# Substitutions in a nanobody against a mannose-6-phosphate isomerase domain protein

The starting design was a 116-residue nanobody modelled against a mannose-6-phosphate isomerase type II C-terminal domain-containing protein from a Gammaproteobacteria bacterium. Nothing here was made or assayed; structures and binding effects alike were computed. Numbering is sequential along each chain.

Target: MLSLSFISLAYHGELILETRVKRPWGYYRVIHTIGKTIKVKELVIEPGKSLSNQRHFKRSEMWYVVKGKCMVNDDILSPLTESYNIPAKTWHRGYNPFNESCHIIEVQHGIECIEEDIEVNNN

Starting nanobody: QVQLVESGGGLVRTGGSLRLSCAASGSNFKILVNKWYRQAPGLQREWIATIVSRGASEYASSVEGRFTGSRENEETVYLYLNNLEPEDTAVYYCEVARRGDFRSYWGQGTQVTVSS

The two are predicted to dock like this:
Amino acid sequence: MLSLSFISLAYHGELILETRVKRPWGYYRVIHTIGKTIKVKELVIEPGKSLSNQRHFKRSEMWYVVKGKCMVNDDILSPLTESYNIPAKTWHRGYNPFNESCHIIEVQHGIECIEEDIEVNNN
Amino acid sequence: QVQLVESGGGLVRTGGSLRLSCAASGSNFKILVNKWYRQAPGLQREWIATIVSRGASEYASSVEGRFTGSRENEETVYLYLNNLEPEDTAVYYCEVARRGDFRSYWGQGTQVTVSS
């Protein structure tokens, strides 16, 4: 539920309200953008699901787990974990082997934060 | 290629203990995540434990405090079953996710029978 202040601000940008992009592993949604250099997303990885092994060339990412737990490569992330930094050009895979959904705030930052900036290698 | 070999099942009296093992065979197989399930006759398969590298673990409430997972090395994992009860009688299955490719691999199961 959005607060009244969110509803008031979102009225003029009604199309920027939550739009979930479903994936086989769960979903993501874009929470906010600042120009082309910052994008904030929520990722939700369902139990037993994994993202692709991927890297990006024009952005870095910071991941904050806000609910549940997950892994990035060999590292376990939880709400008690400090932010996890993923530099540009670094291969990474998010994975939820646990029994609860994992909610992640992902802050993208760099030269250009676009979804097409992705290389996948699942091998 | 890759095979999982489960062992350690058997017949034990109430209150007894067993150690189940699950070993991956094949070159360059490293276990990222291990899960254990069991299936009693006439029931659906039940998740009972998740053991993650570097010590993180979750257990079903029915076995928490009695069952403990551990790792011998990157290719072998154990499940210690303590204070066993007749309701623990089931076929126990090992599932592992392989590091690198994240594919799931399953063993064939090992029978645990707990007698009074």

In CDR1, Leu32 lay against the target's Met71 and Tyr95, Val33 touched Tyr95 and Pro97, and Lys35 hydrogen-bonded to the Pro97 backbone. Framework Trp47 rested on target Asn99. In CDR2, Val52 met the target's Met71, Ile76 and Phe98, Ala56 touched Ile76, and Glu58 reached Lys69, Phe98 and Asn99. In CDR3, Arg99 formed a salt bridge with target Asp74, while Phe102 covered Arg93 and Tyr95.

## Trial 1: V33I, R99M and G100V

The predicted interaction with the target suffered badly under V33I, R99M and G100V. No reliable pose emerged, so the cause was unclear. Methionine could not replace Arg99's salt bridge to target Asp74, and the other substitutions added bulk near the target surface.

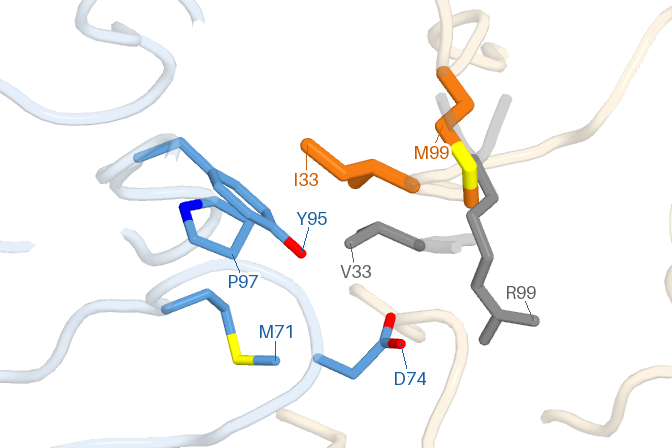
V33I and R99M with target Met71, Asp74, Tyr95 and Pro97; old side chains are gray, new ones orange and target residues blue. Dashes in these pictures mark polar contacts in a single prediction; the text counts only contacts that most of the models share.

## Trial 2: A97V

With A97V, the nanobody was predicted to bind more tightly. Ala97 in CDR3 had only grazed target Tyr95, whereas valine packed against it. Its extra methyl groups probably filled space beside the ring. This variant became the running best.

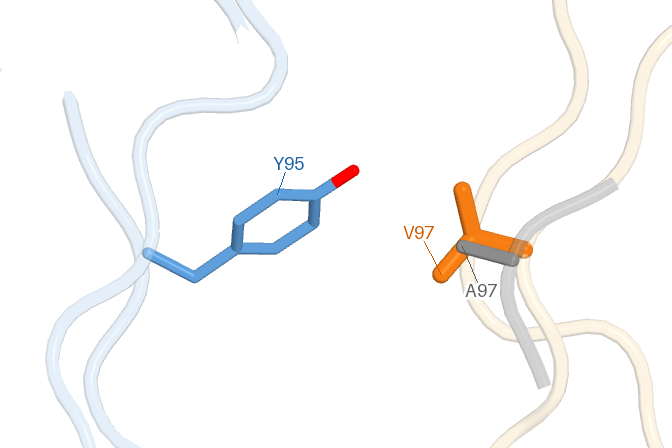
A97V beside target Tyr95.

## Trial 3: L32S, D101A and F102G

The computed affinity of the L32S, D101A and F102G variant was far lower than that of the running best, and its pose was uncertain. Asp101 had barely reached the target, but Leu32 and Phe102 had both covered target Tyr95. Removing those hydrophobic side chains was the likelier cause.

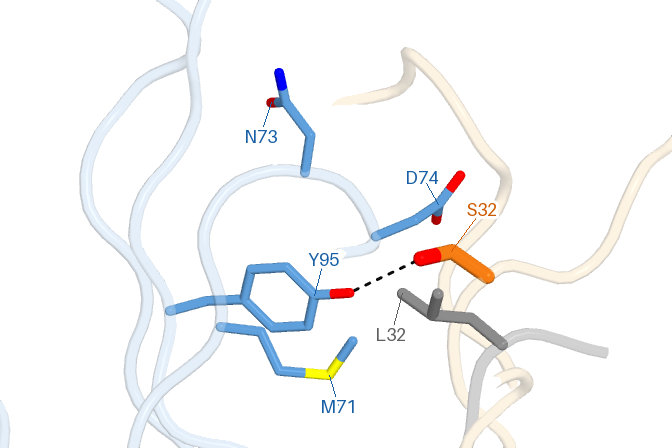
L32S with target Met71, Asn73, Asp74 and Tyr95.

## Trial 4: V52A, R54K and F102Y

Together, V52A, R54K and F102Y enhanced predicted affinity. Tyr102 kept phenylalanine's contacts with target Arg93 and Tyr95. Ala52 gave up target Met71 and Ile76 but retained Phe98, and position 54 still made no steady contact.

Nearby, the binder's Thr50 gained target Phe98, and Ser53 hydrogen-bonded to the backbone of target Asp74. A smaller residue at 52 may have let CDR2 settle differently, although no substitution could be credited alone. All three were carried forward.

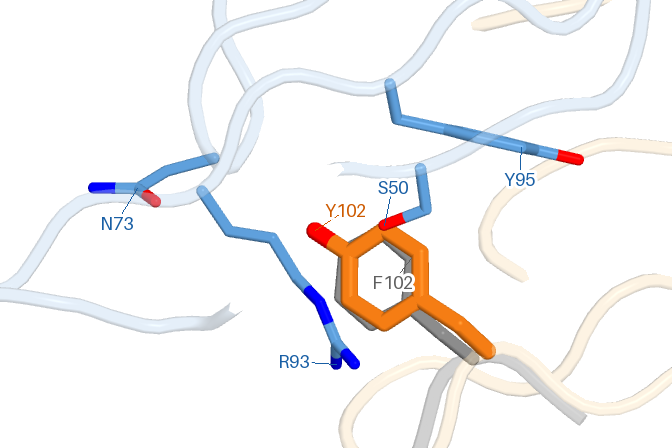
F102Y with target Ser50, Asn73, Arg93 and Tyr95.

## Trial 5: S53Y and Y102S

For the S53Y and Y102S variant, the modelled strength of binding shrank sharply. It could not be placed with confidence. A bulky ring at 53 may have crowded target Asp74, while serine at 102 lacked the surface to cover target Arg93 and Tyr95.

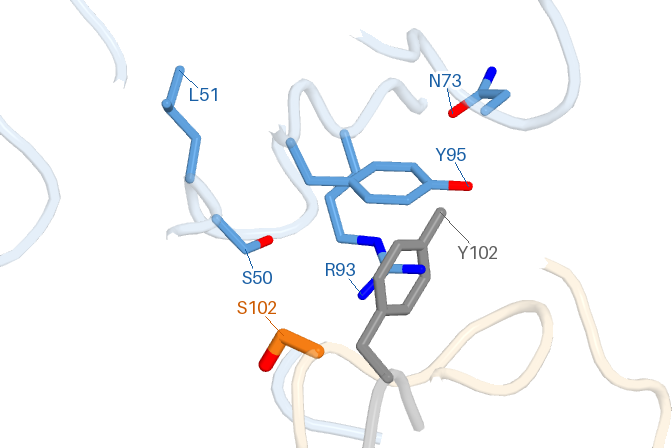
Y102S with target Ser50, Leu51, Asn73, Arg93 and Tyr95.

## Trial 6: L32I and D101V

The predicted effect of L32I and D101V on binding was detrimental. Ile32 retained target Met71 but lost Tyr95, and Val101 lost aspartate's faint contacts with target Arg93 and Asn123. Isoleucine branches closer to the backbone than leucine, which may have spoiled its reach, though D101V could also have contributed.

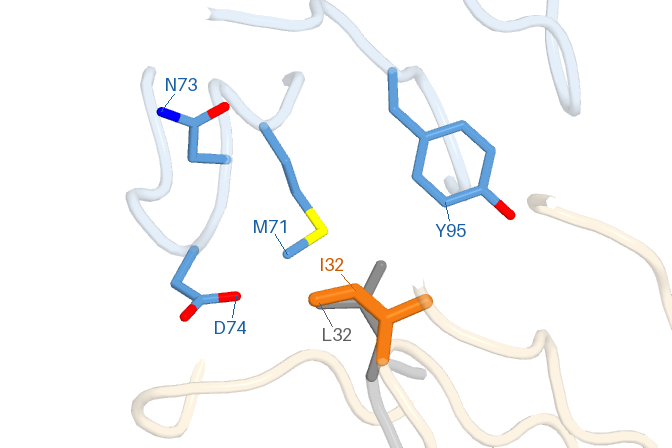
L32I with target Met71, Asn73, Asp74 and Tyr95.

## Trial 7: Y102R

The modelled interaction suffered greatly with Y102R. Arginine still touched target Arg93, but brought a like charge close to it. Both position 102 and the binder's Val97 lost target Tyr95. Repulsion and lost packing apparently outweighed a new backbone hydrogen bond from Ser57 to target Lys69.

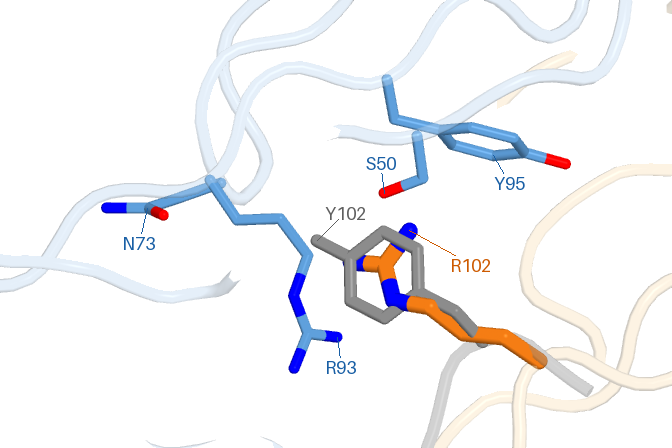
Y102R with target Ser50, Asn73, Arg93 and Tyr95.

## Trial 8: A56T

The A56T variant was predicted to bind much like the running best. Threonine kept alanine's contact with target Ile76 and added Phe98, so an extra contact did not guarantee a gain. Ala56 was retained.

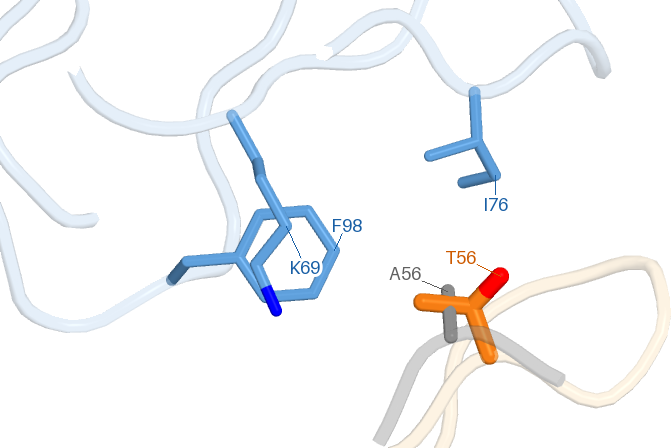
A56T with target Lys69, Ile76 and Phe98.

## Trial 9: S53Q and R99D

With S53Q and R99D, expected affinity was lower than that of the running best. Both weakened the hold on target Asp74. Gln53 lost serine's hydrogen bond to its backbone, while Asp99 replaced a salt bridge with neighboring negative charges.

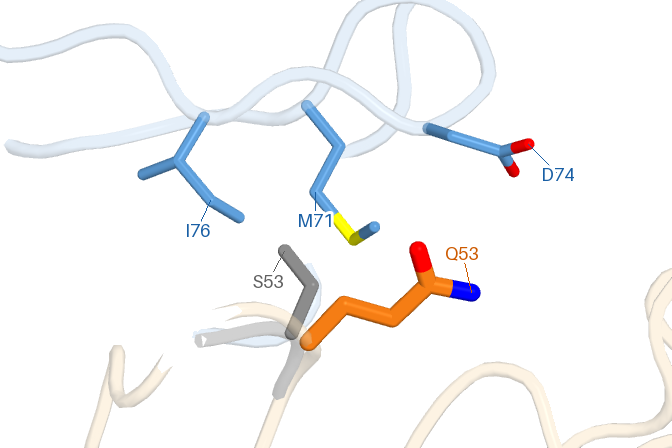
S53Q with target Met71, Asp74 and Ile76.

## Trial 10: V97Q

The V97Q substitution greatly reduced predicted affinity. Like valine, glutamine packed on target Tyr95, and it even added a hydrogen bond, so the contacts did not explain the loss. Perhaps its longer, polar side chain fitted poorly in a space suited to something compact.

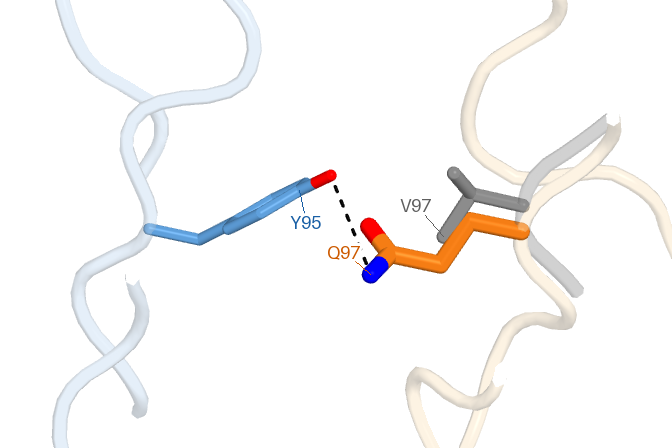
V97Q beside target Tyr95.

## Trial 11: S53T and E58Y

For the S53T and E58Y variant, the computed strength of binding grew. Thr53 preserved the hydrogen bond to the target's Asp74 backbone and added packing on Met71 and Asp74. Tyr58 gave up glutamate's hydrogen bond to the target's Asn99 backbone, but lay against Lys69 as well as Phe98.

The binder's Lys54 also came to rest on Asp74, while Lys35, Ala52 and Ala56 lost packing on target Pro97, Phe98 and Ile76, respectively. The added methyl group and ring plausibly repaid those losses, though their shares were unknown. Both substitutions entered the running best.

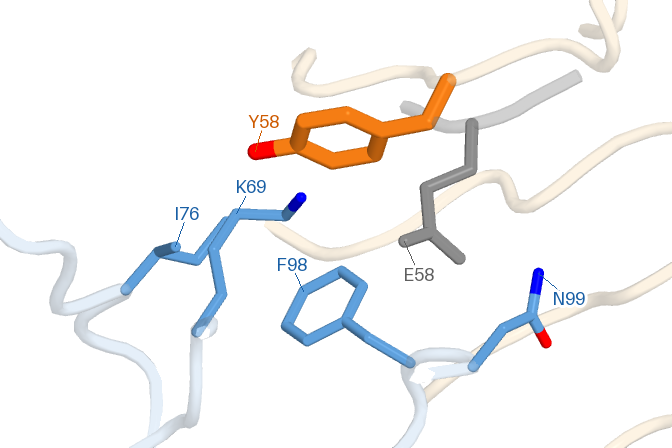
E58Y with target Lys69, Ile76, Phe98 and Asn99.

## Trial 12: T53K

T53K had a detrimental effect on predicted binding. Lysine kept the hydrogen bond to the target's Asp74 backbone, but traded packing on Met71 and Asp74 for Ile76. The binder's Leu32 lost Met71, and Lys54 lost both Asp74 and a salt bridge to target Asp75. The longer side chain seemingly unsettled its neighbors.

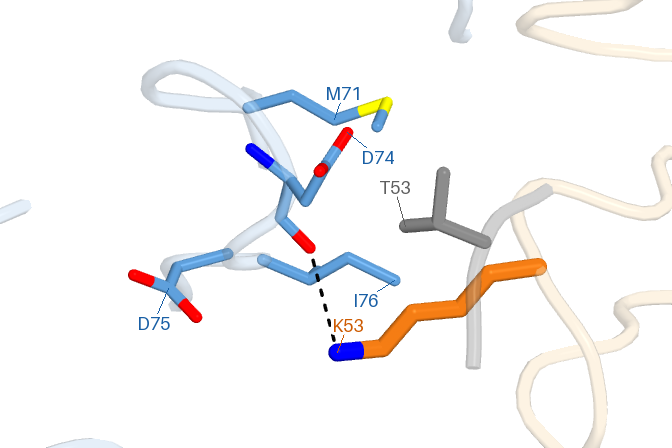
T53K with target Met71, Asp74, Asp75 and Ile76.

## Trial 13: Y102G

The predicted interaction suffered severely with Y102G. Glycine scarcely reached target Arg93 and left Tyr95 altogether. The binder's Val97 also lost Tyr95 and Leu32 lost Met71, although Lys35 regained Pro97. The ring at 102 appeared to support packing beyond its own contacts.

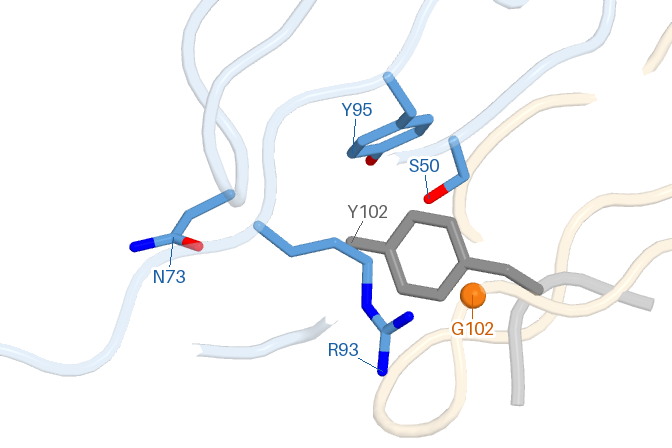
Y102G with target Ser50, Asn73, Arg93 and Tyr95.

## Trial 14: K54R and Y102W

With K54R and Y102W, the nanobody was expected to bind far more loosely. Arg54 kept the salt bridge to target Asp75 but lost packing on Asp74. Trp102 retained target Arg93 and Tyr95 and added Asn73, while Leu32 lost target Met71. The larger ring may have shifted the interface, but its effect could not be separated from that of K54R.

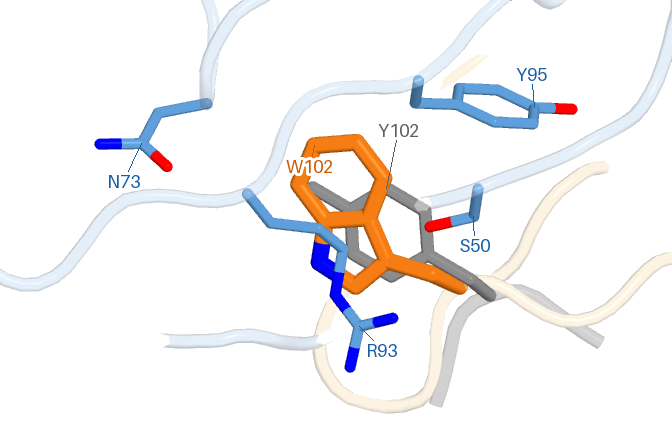
Y102W with target Ser50, Asn73, Arg93 and Tyr95.

## Trial 15: Y58K and V97L

The modelled affinity of the Y58K and V97L variant was far below that of the running best, with no dependable pose. Lys58 would have removed the ring from target Phe98 and put a positive charge near target Lys69. Leucine may also have been too long for valine's place beside target Tyr95.

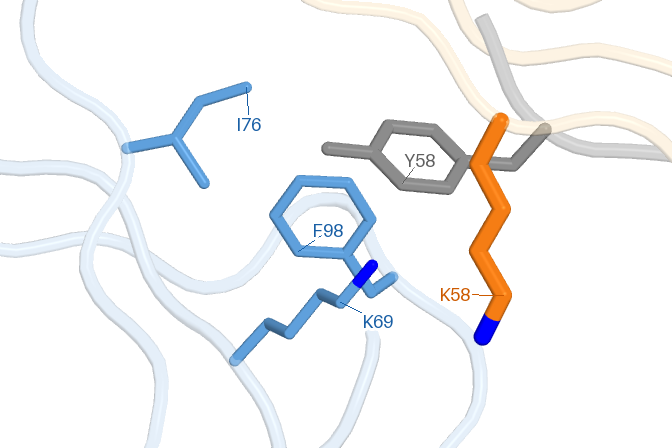
Y58K with target Lys69, Ile76 and Phe98.

## Trial 16: A52F

The A52F substitution sharply reduced computed affinity. Alanine had only brushed target Ile76, whereas phenylalanine contacted Met71, Ile76, Pro97 and Phe98, and Lys35 regained Pro97. However, the binder's Trp47, Thr50 and Thr53 lost their packing on target Asn99, Phe98 and Met71, respectively. The ring probably acted as a wedge, displacing its neighbors.

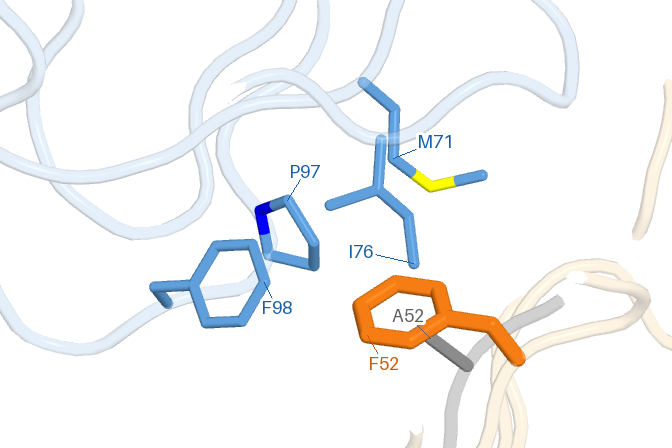
A52F with target Met71, Ile76, Pro97 and Phe98.

## The final design

The overall best came from trial 11 and carried V52A, S53T, R54K, E58Y, A97V and F102Y. It was predicted to bind far better than the starting design, with a confidently modelled interface.

Final nanobody: QVQLVESGGGLVRTGGSLRLSCAASGSNFKILVNKWYRQAPGLQREWIATIATKGASYYASSVEGRFTGSRENEETVYLYLNNLEPEDTAVYYCEVVRRGDYRSYWGQGTQVTVSS

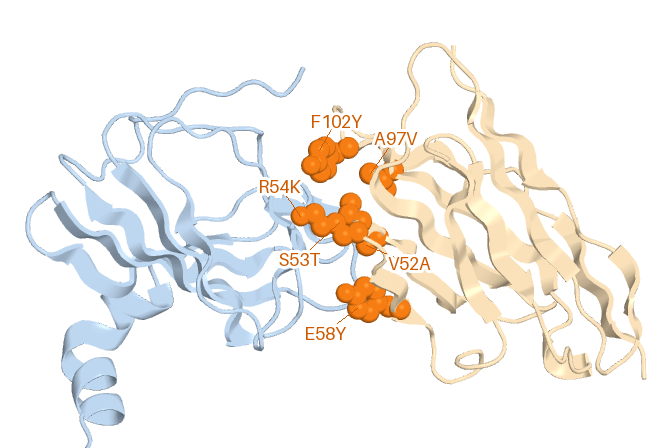
The final complex, with the target pale blue, the binder pale orange and side chains that differ from the start as orange spheres.

## What this target wants from a binder

The predictions favored closely fitted hydrophobic packing around the target's Tyr95 and Met71. That meant leucine at binder position 32, compact valine at 97, and tyrosine or phenylalanine at 102, where the ring also covered target Arg93. Glutamine at 97 and glycine or arginine at 102 were each very costly alone.

At the target's acidic Asp74 and Asp75, the favored design placed Arg99 and Lys54 in salt bridges. A short hydroxyl-bearing residue at 53, threonine in the final design, hydrogen-bonded to the Asp74 backbone. Every variant with a longer residue there fared worse.

Around target Phe98, the predictions favored a small residue at 52, leaving Thr50 and an aromatic Tyr58 to do the packing, though the gains at 52 and 58 came with other substitutions. Val33, Lys35 and Trp47 held the adjoining target Pro97 and Asn99.

The predictions argued against like charges near target Arg93 or Asp74, against uncovering Tyr95, and against bulk that gained contacts at its neighbors' expense.